# Antibody Fv design against sporulation protein YqfC

The binder covers a patch of β-strands and a short connecting loop on YqfC, a sporulation protein from Eubacteriales. The surface mixes aliphatic and aromatic side chains with polar and charged ones.

Target sequence, which may be a single domain of the protein: MKKNKTKNILIKSIKKGLTEGIELPNEIVLNIPLITIIGKNKIVIENFKNIVQYSNENIKVNTSCGIFEIVGKSLFLKELNKNKILIKGILKQFEFM

Starting Fv: VH: EVQLQQSGPELVKPGASVKVSCKASGYTFTLYHIYWVKQNHGESLEWIAYIDPGHDRTFYNQKFQGKATVTLDKSSSTAFMHLNSLTSEDSAVYYCARDSGYSTFWGQGTLVTVSA VL: QAVVTQESALTTSPGETVTLTCRSSTGAVTVANGPNWVQEKPDHLFSGLIGVMNQRQPGVPARFSGSLTGDKAVLTITGAQTEDEAIYFCALRYGNDIVFGGGTKLTVL

Here is the predicted structure of the unmutated complex.
């Protein structure tokens, strides 16, 4: 259906018809990183700017909210396209730098 | 522009030590790893180690554990590689490289010659 | 322990398409191996070409592209030029270890 709703600050008010229930301007939605952590072995990052650092222990991704850093083991990029990064591996720590 | 400037060539005797420097400029030093690579005279490349300045972590190729020690000085944006107990097999060109996985920038190389 | 194998030499002509391959002794090359390609020109001048996920480094001509084809990583030069005469290394990651291939000497006649 839609890909609009969601739990970061901009999505937090949202139930209403948005189930993504808020109509957000595209530039806001597209500019804000959506980071999904699935279990302890997968991270999906959408709306990123670029990769800063890649290694099997450390991945840094530049976003409009700052550099998002992932620390772990056996990390690798499973998918990379203009809008999405899928990272797999053993995830240990995450933070905005 | 990203630049890595290495120290000049070294001519040393067997058993001595050498310290190669790699001064980085044009980027935020602590955001990127620095890799050290050996180029043997047969043109083959071997990675030696890398250092993560942001987390004070180093990783070594097991072949070079005990031979190489990598360090850094954040205030001067400089990485160092120390090679000890040199033998003729250590004669090579040594490179530092900034490798983000996405892009790689190489130093100009440092020739180390071990001669009796 | 892992061995990365490349052709030792290839010859091509200006305007031709040439492919360079990169194989792993441990099996098929996958995205987890993070294949990347570097160019060495005379005087030990190294330049990065293709990074992980086949991402071309900024400033690298569009004629260079990377792919995973069959069981190997491949560097393709579409419309080779005389300045492309160089040695090309691939590197594969195995955990924290990085293993370089032996390099392919490309001659452009």
């Amino acid at each position: 259906m839609k890909k609009n709703k969601t739990k970061n600050i901009l999505i937090k008010s949202i139930k209403k018809g948005l189930t993504e229930g808020i109509e957000l301007p595209n530039e806001i939605v597209l500019n804000i990183p959506l980071i999904t952590i699935i279990g302890k072995n997968k991270i999906v990052i959408e709306n990123f700017k670029n990769i800063v650092q890649y290694s099997n222990e450390n991945i840094k991704v530049n976003t409009s909210c700052g550099i998002f850093e992932i620390v772990g083991k056996s990390l690798f990029l499973k998918e990379l396209n203009k809008n999405k990064i899928l990272i797999k591996g053993i995830l240990k720590q995450f933070e905005f730098m | 522009e990203v630049q890595l400037q290495q120290s000049g060539p070294e001519l040393v005797k067997p058993g001595a030590s050498v310290k190669v420097s790699c001064k980085a400029s044009g980027y935020t030093f602590t955001l990127y790893h620095i890799y050290w690579v050996k180029q043997n005279h047969g043109e083959s490349l071997e990675w030696i180690a890398y250092i993560d300045p942001g987390h004070d972590r180093t990783f070594y190729n097991q072949k070079f554990q005990g031979k190489a020690t990598v360090t850094l000085d954040k205030s001067s944006s400089t990485a160092f590689m120390h090679l000890n107990s040199l033998t003729s097999e250590d004669s090579a060109v040594y490179y530092c490289a900034r490798d983000s996985g996405y892009s790689t920038f190489w130093g100009q190389g440092t020739l180390v010659t071990v001669s009796a | 322990q892992a061995v990365v194998t490349q052709e030792s030499a290839l010859t091509t002509s200006p305007g031709e398409t040439v492919t360079l391959t990169c194989r792993s002794s441990t099996g098929a090359v996958t995205v987890a191996n993070g294949p990347n390609w570097v160019q060495e020109k005379p005087d030990h001048l190294f330049s990065g070409l293709i990074g992980v996920m086949n991402q071309r480094q900024p400033g690298v001509p569009a004629r260079f592209s990377g792919s995973l084809t069959g069981d190997k990583a491949v560097l393709t030069i579409t419309g080779a030029q005389t300045e492309d005469e160089a040695i090309y290394f691939c590197a594969l990651r195995y955990g924290n270890d990085i293993v370089f291939g032996g390099g392919t000497k490309l001659t452009v006649l």

All structures and outcomes here are computed by a predictive model, and none is measured. Binder residues carry H: for the heavy chain or L: for the light chain, while target residues have no prefix. Numbering runs sequentially along each chain and follows no antibody scheme. In each round, a script makes one or more swaps in the incumbent, the best design so far.

## 1. H:Y32T + L:A32F

H:Tyr32 in CDR-H1 rests against Val52, and L:Ala32 in CDR-L1 against Phe76. With both replaced, predicted affinity is lower, and the starting design remains the incumbent.

The model cannot place this variant with confidence, so its contacts are unknown. Threonine may cover Val52 less well than a ring does, or phenylalanine may crowd Phe76, but the two effects cannot be separated.

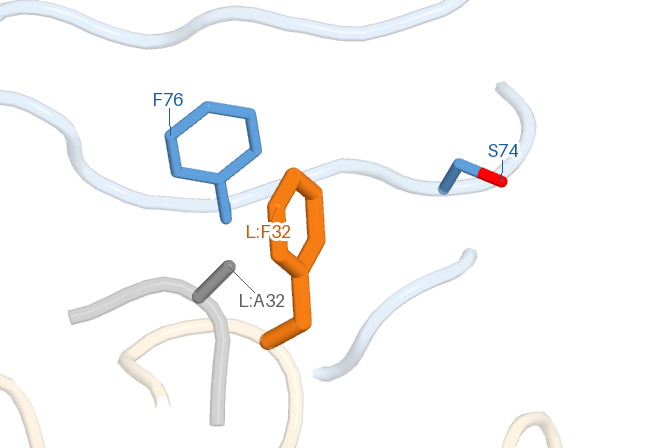
L:A32F beside Ser74 and Phe76, with the old side chain gray, the new one orange and the target's residues blue. Throughout, dashed lines are the polar contacts of just the one model drawn; the text counts only contacts that most of the models share.

## 2. H:H55R + L:N96S

H:His55 in CDR-H2 lies against Glu69 and hydrogen-bonds to it. L:Asn96 in CDR-L3 does the same with Glu57. The pair of swaps gives higher predicted affinity, and both are carried forward.

H:Arg55 forms salt bridges with Glu69 and Glu95 and lies along Glu69 and Val71. L:Ser96 stays against Glu57, with a hydrogen bond that now involves backbone. Elsewhere, H:His33 meets Asn58, and H:Asp52 pairs with Lys60 but comes close to the like charge of Glu69. A long, positive side chain plausibly suits this acidic corner, although the serine may share the credit.

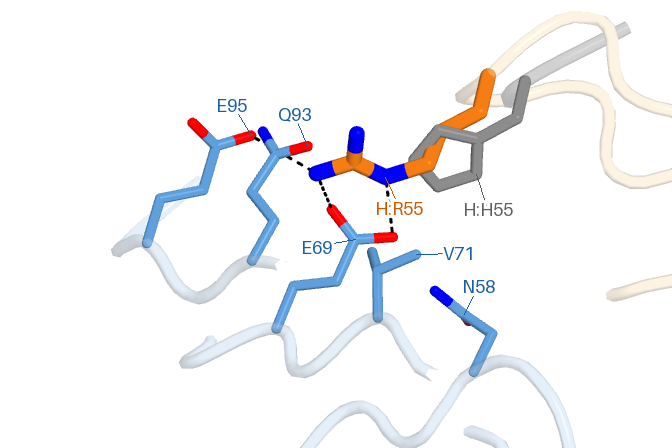
H:H55R with Glu69, Val71 and Glu95.

## 3. H:R55D + H:Y102N

H:Arg55 holds its salt bridges to Glu69 and Glu95. H:Tyr102 in CDR-H3 leans on Ile51 and hydrogen-bonds to its backbone. Predicted affinity is far lower after these swaps, and neither is kept.

No reliable model of the complex emerges. Aspartate would bring negative charge toward the glutamates, and asparagine lacks the reach and ring surface of tyrosine. Either could account for the loss.

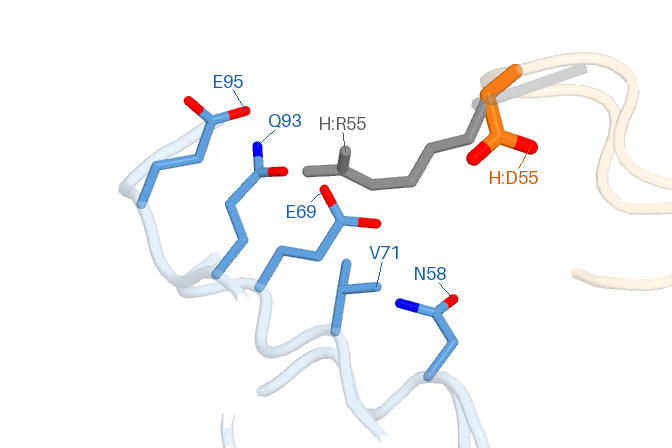
H:R55D near Glu69, Val71 and Glu95.

## 4. L:V31F + L:S96G

L:Val31 in CDR-L1 contacts Phe76, and L:Ser96 sits against Glu57 with a hydrogen bond involving backbone. The swaps leave predicted affinity about the same, so the incumbent stays.

L:Phe31 only brushes Tyr54, Phe76, Leu77 and Lys78, while L:Gly96 makes a backbone hydrogen bond to Asn56. H:Tyr102 gives up its bond to Ile51 and settles against Leu77 and Leu80. The gains and losses may simply cancel.

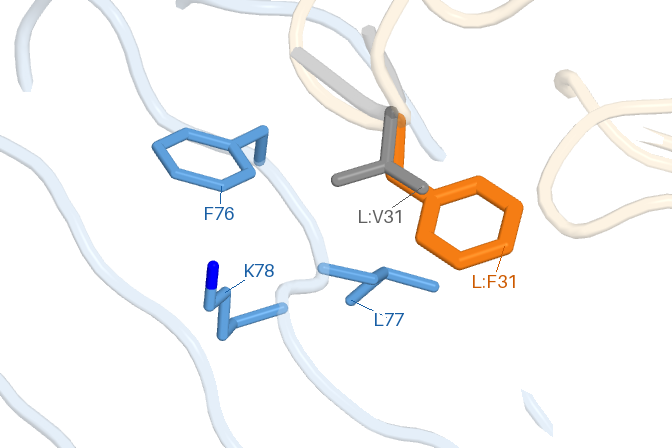
L:V31F beside Phe76, Leu77 and Lys78.

## 5. L:Q57E

L:Gln57 in CDR-L2 has no lasting contact with the target. Glutamate here yields higher predicted affinity, and the variant becomes the incumbent.

L:Glu57 makes no consistent contact either, and the differences appear on the heavy chain. H:His33 gains a hydrogen bond to Gln53, H:Asp52 gains one to Asn58, and H:Ser100 meets Val52. Lost are the salt bridge from H:Asp52 to Lys60 and the packing of H:Leu31 on Ile67 and H:His33 on Asn58. The effect seems indirect, and the contacts do not reveal its cause.

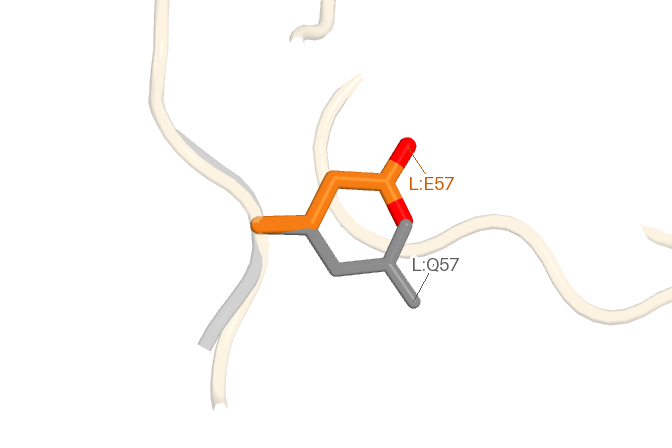
L:Q57E, with the old binder laid onto the new pose and no target residue close enough to draw.

## 6. H:F59L

H:Phe59 in CDR-H2 lies against Glu57 in the target's loop. With leucine, predicted affinity is essentially unchanged, and the swap is not adopted.

H:Leu59 only grazes Asn56 and Glu57. H:Arg57 gains a salt bridge to Glu57, H:Asp99 a hydrogen bond to Gln53, and H:Gly101 a backbone pairing with Val52. In exchange, the links from H:Tyr50 to Glu57, H:Asp52 to Asn58 and H:Arg55 to Glu69 disappear. The ring appears dispensable, perhaps because the polar contacts can rearrange.

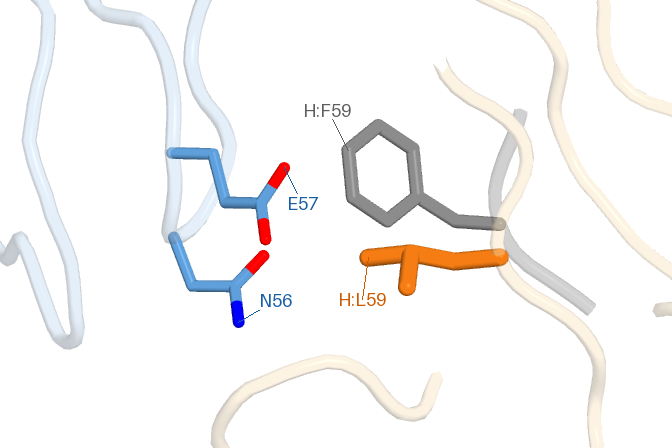
H:F59L next to Asn56 and Glu57.

## 7. H:H33Q

H:His33 in CDR-H1 packs against Gln53, makes a backbone hydrogen bond to it, and also hydrogen-bonds to both Gln53 and Asn58. Glutamine results in lower predicted affinity, so histidine stays.

H:Gln33 keeps the packing and the backbone bond but loses the others. The bonds from H:Asp52 to Asn58 and L:Ser96 to Asn56 also go, while L:Arg93 picks up contact with Ser55. The rigid imidazole probably holds its donor and acceptor in a geometry that a flexible amide does not reproduce.

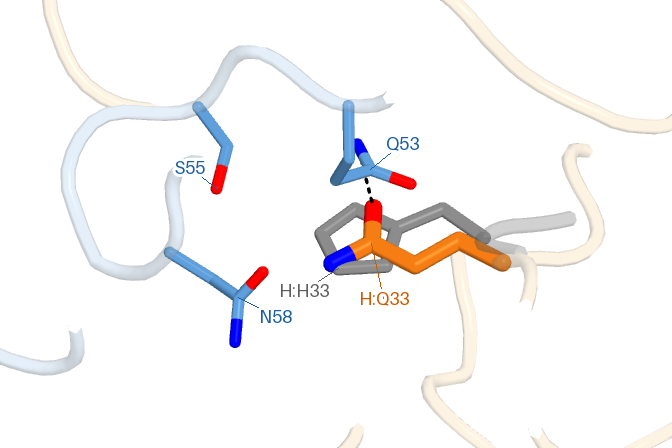
H:H33Q with Gln53, Ser55 and Asn58.

## 8. L:P35A

L:Pro35 in CDR-L1 does not engage the target in any consistent way. Predicted affinity is higher with alanine, and this swap joins the incumbent.

L:Ala35 also stays off the target. H:Leu31 regains Ile67, H:Arg57 forms a salt bridge with Glu57, and H:Gly101 pairs backbone to backbone with Val52. H:Tyr50 loses its bond to Glu57, and H:Ser100 loses its packing on Val52 and its backbone pairing with Gln53. Removing proline's backbone constraint may let the neighbouring loops settle differently.

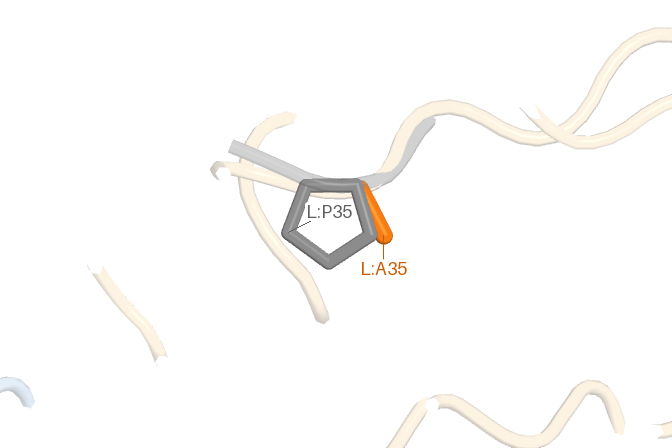
L:P35A, with no target residue near enough to be drawn.

## 9. L:R93N

L:Arg93 in CDR-L3 stretches along Tyr54 and Ser55 and hydrogen-bonds to the backbone of Tyr54. The asparagine variant has lower predicted affinity and is set aside.

L:Asn93 makes only glancing contact with those residues, and the hydrogen bond is gone. Asparagine can donate such a bond, but it is probably too short to do so from here.

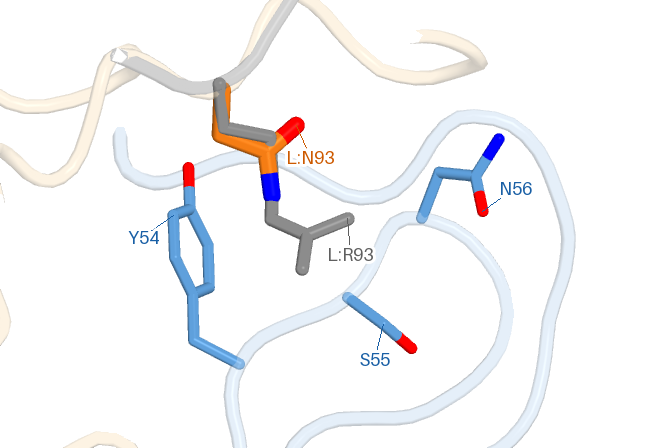
L:R93N beside Tyr54, Ser55 and Asn56.

## 10. H:L31F

H:Leu31 in CDR-H1 nestles against Val52, Ile67 and Met97, with a backbone hydrogen bond to Lys60. Phenylalanine leads to lower predicted affinity, and the incumbent holds.

H:Phe31 retains Ile67, Met97 and the bond to Lys60, but no longer packs against Val52. Farther off, H:Tyr102 loses its hydrogen bond to Asn50, and L:Val52 loses contact with Tyr54. The flat ring likely fits this hydrophobic patch less well than branched leucine and shifts the binder.

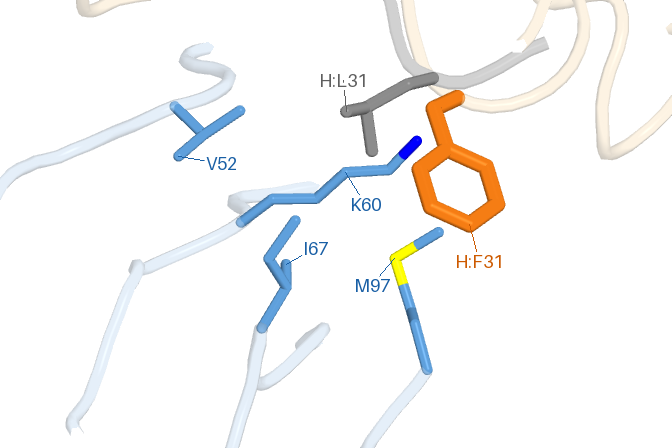
H:L31F among Val52, Lys60, Ile67 and Met97.

## 11. H:F59W

H:Phe59, still resting on Glu57, is exchanged for a larger ring. Predicted affinity hardly moves, and phenylalanine is retained.

H:Trp59 lies against Glu57 just as its predecessor does. Together with the leucine result, this suggests that the position accepts hydrophobic side chains of several sizes without rewarding extra bulk.

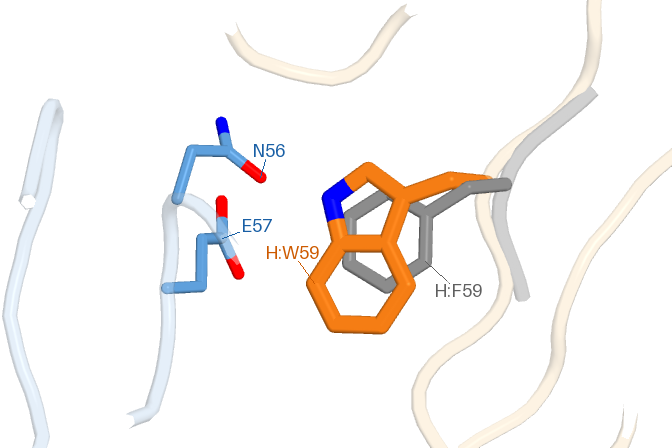
H:F59W next to Asn56 and Glu57.

## 12. H:Y50F + H:R55S

Both positions are in CDR-H2. H:Tyr50 skims Ser55 and Asn56, while H:Arg55 now lies against Val71 without its earlier salt bridges. This variant's predicted affinity is far lower, and both swaps are dropped.

H:Phe50 just reaches Ser55, and H:Ser55 has no stable partner on the target. Asn58 loses its hydrogen bonds from H:His33 and H:Asp52, and H:Gly101 loses its backbone pairing with Val52. Losing arginine's reach could loosen this side of the interface, but the missing tyrosine hydroxyl may also matter.

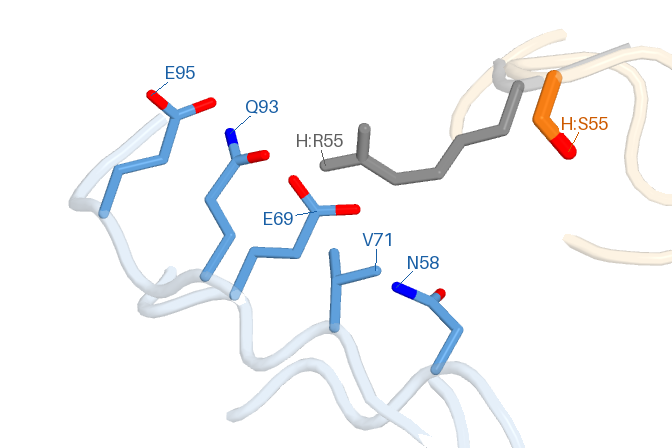
H:R55S near Asn58, Glu69, Val71 and Glu95.

## 13. L:V52T + L:R93F

L:Val52 in CDR-L2 sits against Ile51 and Tyr54. L:Arg93 contacts Tyr54 and Ser55 and bonds to the Tyr54 backbone. Together the swaps give lower predicted affinity, so the incumbent is unchanged.

L:Thr52 only brushes Ile51, Tyr54, Leu77 and Leu80, and L:Phe93 scarcely meets Tyr54. H:Tyr102 also loses its bond to Asn50. Threonine brings a hydroxyl to a hydrophobic surface, and phenylalanine cannot replace arginine's hydrogen bond, so both may contribute.

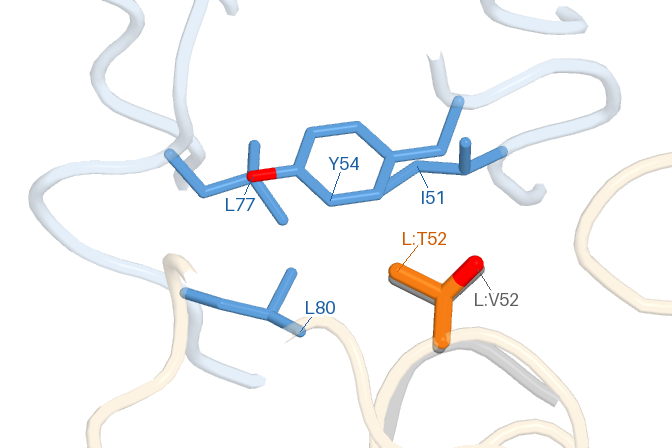
L:V52T with Ile51, Tyr54, Leu77 and Leu80.

## 14. H:S100T + L:R93Y

H:Ser100 in CDR-H3 makes marginal contact with Val52, and L:Arg93 has its usual hold on Tyr54 and Ser55. Predicted affinity comes out far lower, and neither swap is taken up.

H:Thr100 now packs against Val52. L:Tyr93 rests on Tyr54 but has neither the backbone bond nor the Ser55 contact, and H:Tyr102 again loses Asn50. Removing arginine probably explains part of the drop, as round 9 suggests. Threonine's branch might also disturb CDR-H3, though it is not tested alone.

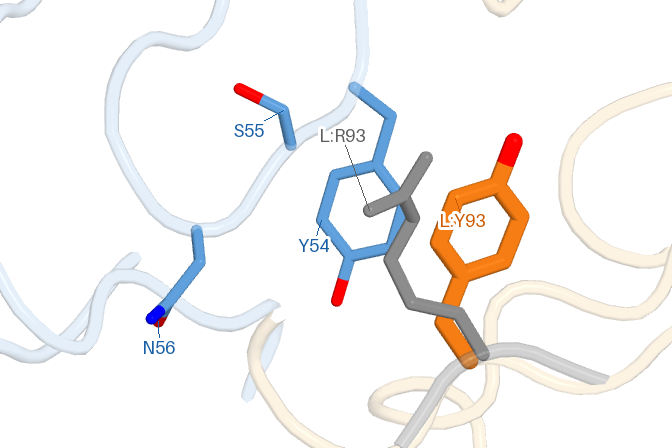
L:R93Y beside Tyr54, Ser55 and Asn56.

## 15. H:S100R

H:Ser100, at the edge of Val52, is replaced by a long, charged side chain. The result is lower predicted affinity, and serine stays.

H:Arg100 only grazes Val52 and finds no salt bridge. H:Leu31 loses Ile67, and H:Tyr102 loses its bond to Asn50. Extra bulk here may disturb the way CDR-H3 lies along the target's strand.

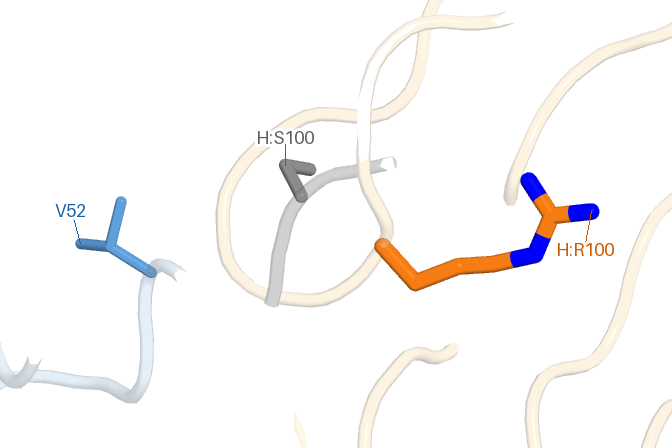
H:S100R next to Val52.

## Final design

The best design overall is the incumbent from round 8, which carries H:H55R + L:N96S + L:Q57E + L:P35A. Its predicted affinity is far higher than that of the starting Fv, and its interface is modelled with confidence.

Final Fv: VH: EVQLQQSGPELVKPGASVKVSCKASGYTFTLYHIYWVKQNHGESLEWIAYIDPGRDRTFYNQKFQGKATVTLDKSSSTAFMHLNSLTSEDSAVYYCARDSGYSTFWGQGTLVTVSA VL: QAVVTQESALTTSPGETVTLTCRSSTGAVTVANGANWVQEKPDHLFSGLIGVMNQREPGVPARFSGSLTGDKAVLTITGAQTEDEAIYFCALRYGSDIVFGGGTKLTVL

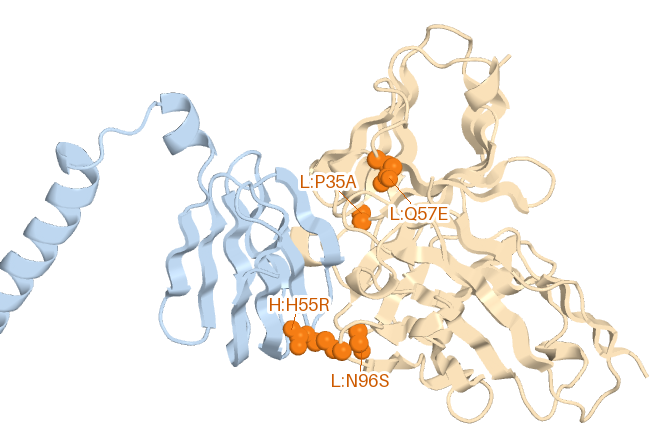
The final complex, with the target pale blue, the binder pale orange and the side chains that differ from the start as orange spheres.

## What the target wants from a binder

The predictions favor a binder that follows the stretch from Asn50 to Asn58 with well-placed hydrogen bonds. H:Gly101 pairs with the backbone of Ile51 and Val52, H:Tyr102 bonds to Asn50, and H:Asp99 and H:Asp52 bond to Gln53 and Asn58 respectively. Single swaps support histidine at H:33, linking Gln53 and Asn58, and the long arginine at L:93, reaching the Tyr54 backbone.

On the hydrophobic patches, the models favor modest aliphatic side chains. H:Leu31 fits Val52, Ile67 and Met97, while the incumbent keeps L:Val52 against Ile51 and Tyr54, and L:Val31 and L:Ala32 along Phe76 to Leu80. Arginine appears to suit the acidic side, with H:Arg57 pairing with Glu57. H:Arg55 is also favored, though it is only tested alongside other swaps and ends up touching just Val71. H:59 tolerates leucine, phenylalanine or tryptophan. Away from direct contact, L:Glu57 and L:Ala35 each raise predicted affinity.

The predictions argue against glutamine at H:33, a ring at H:31, arginine at H:100, and asparagine at L:93. On the less certain evidence of paired swaps, they also discourage aromatics at L:93 and short or acidic side chains at H:55.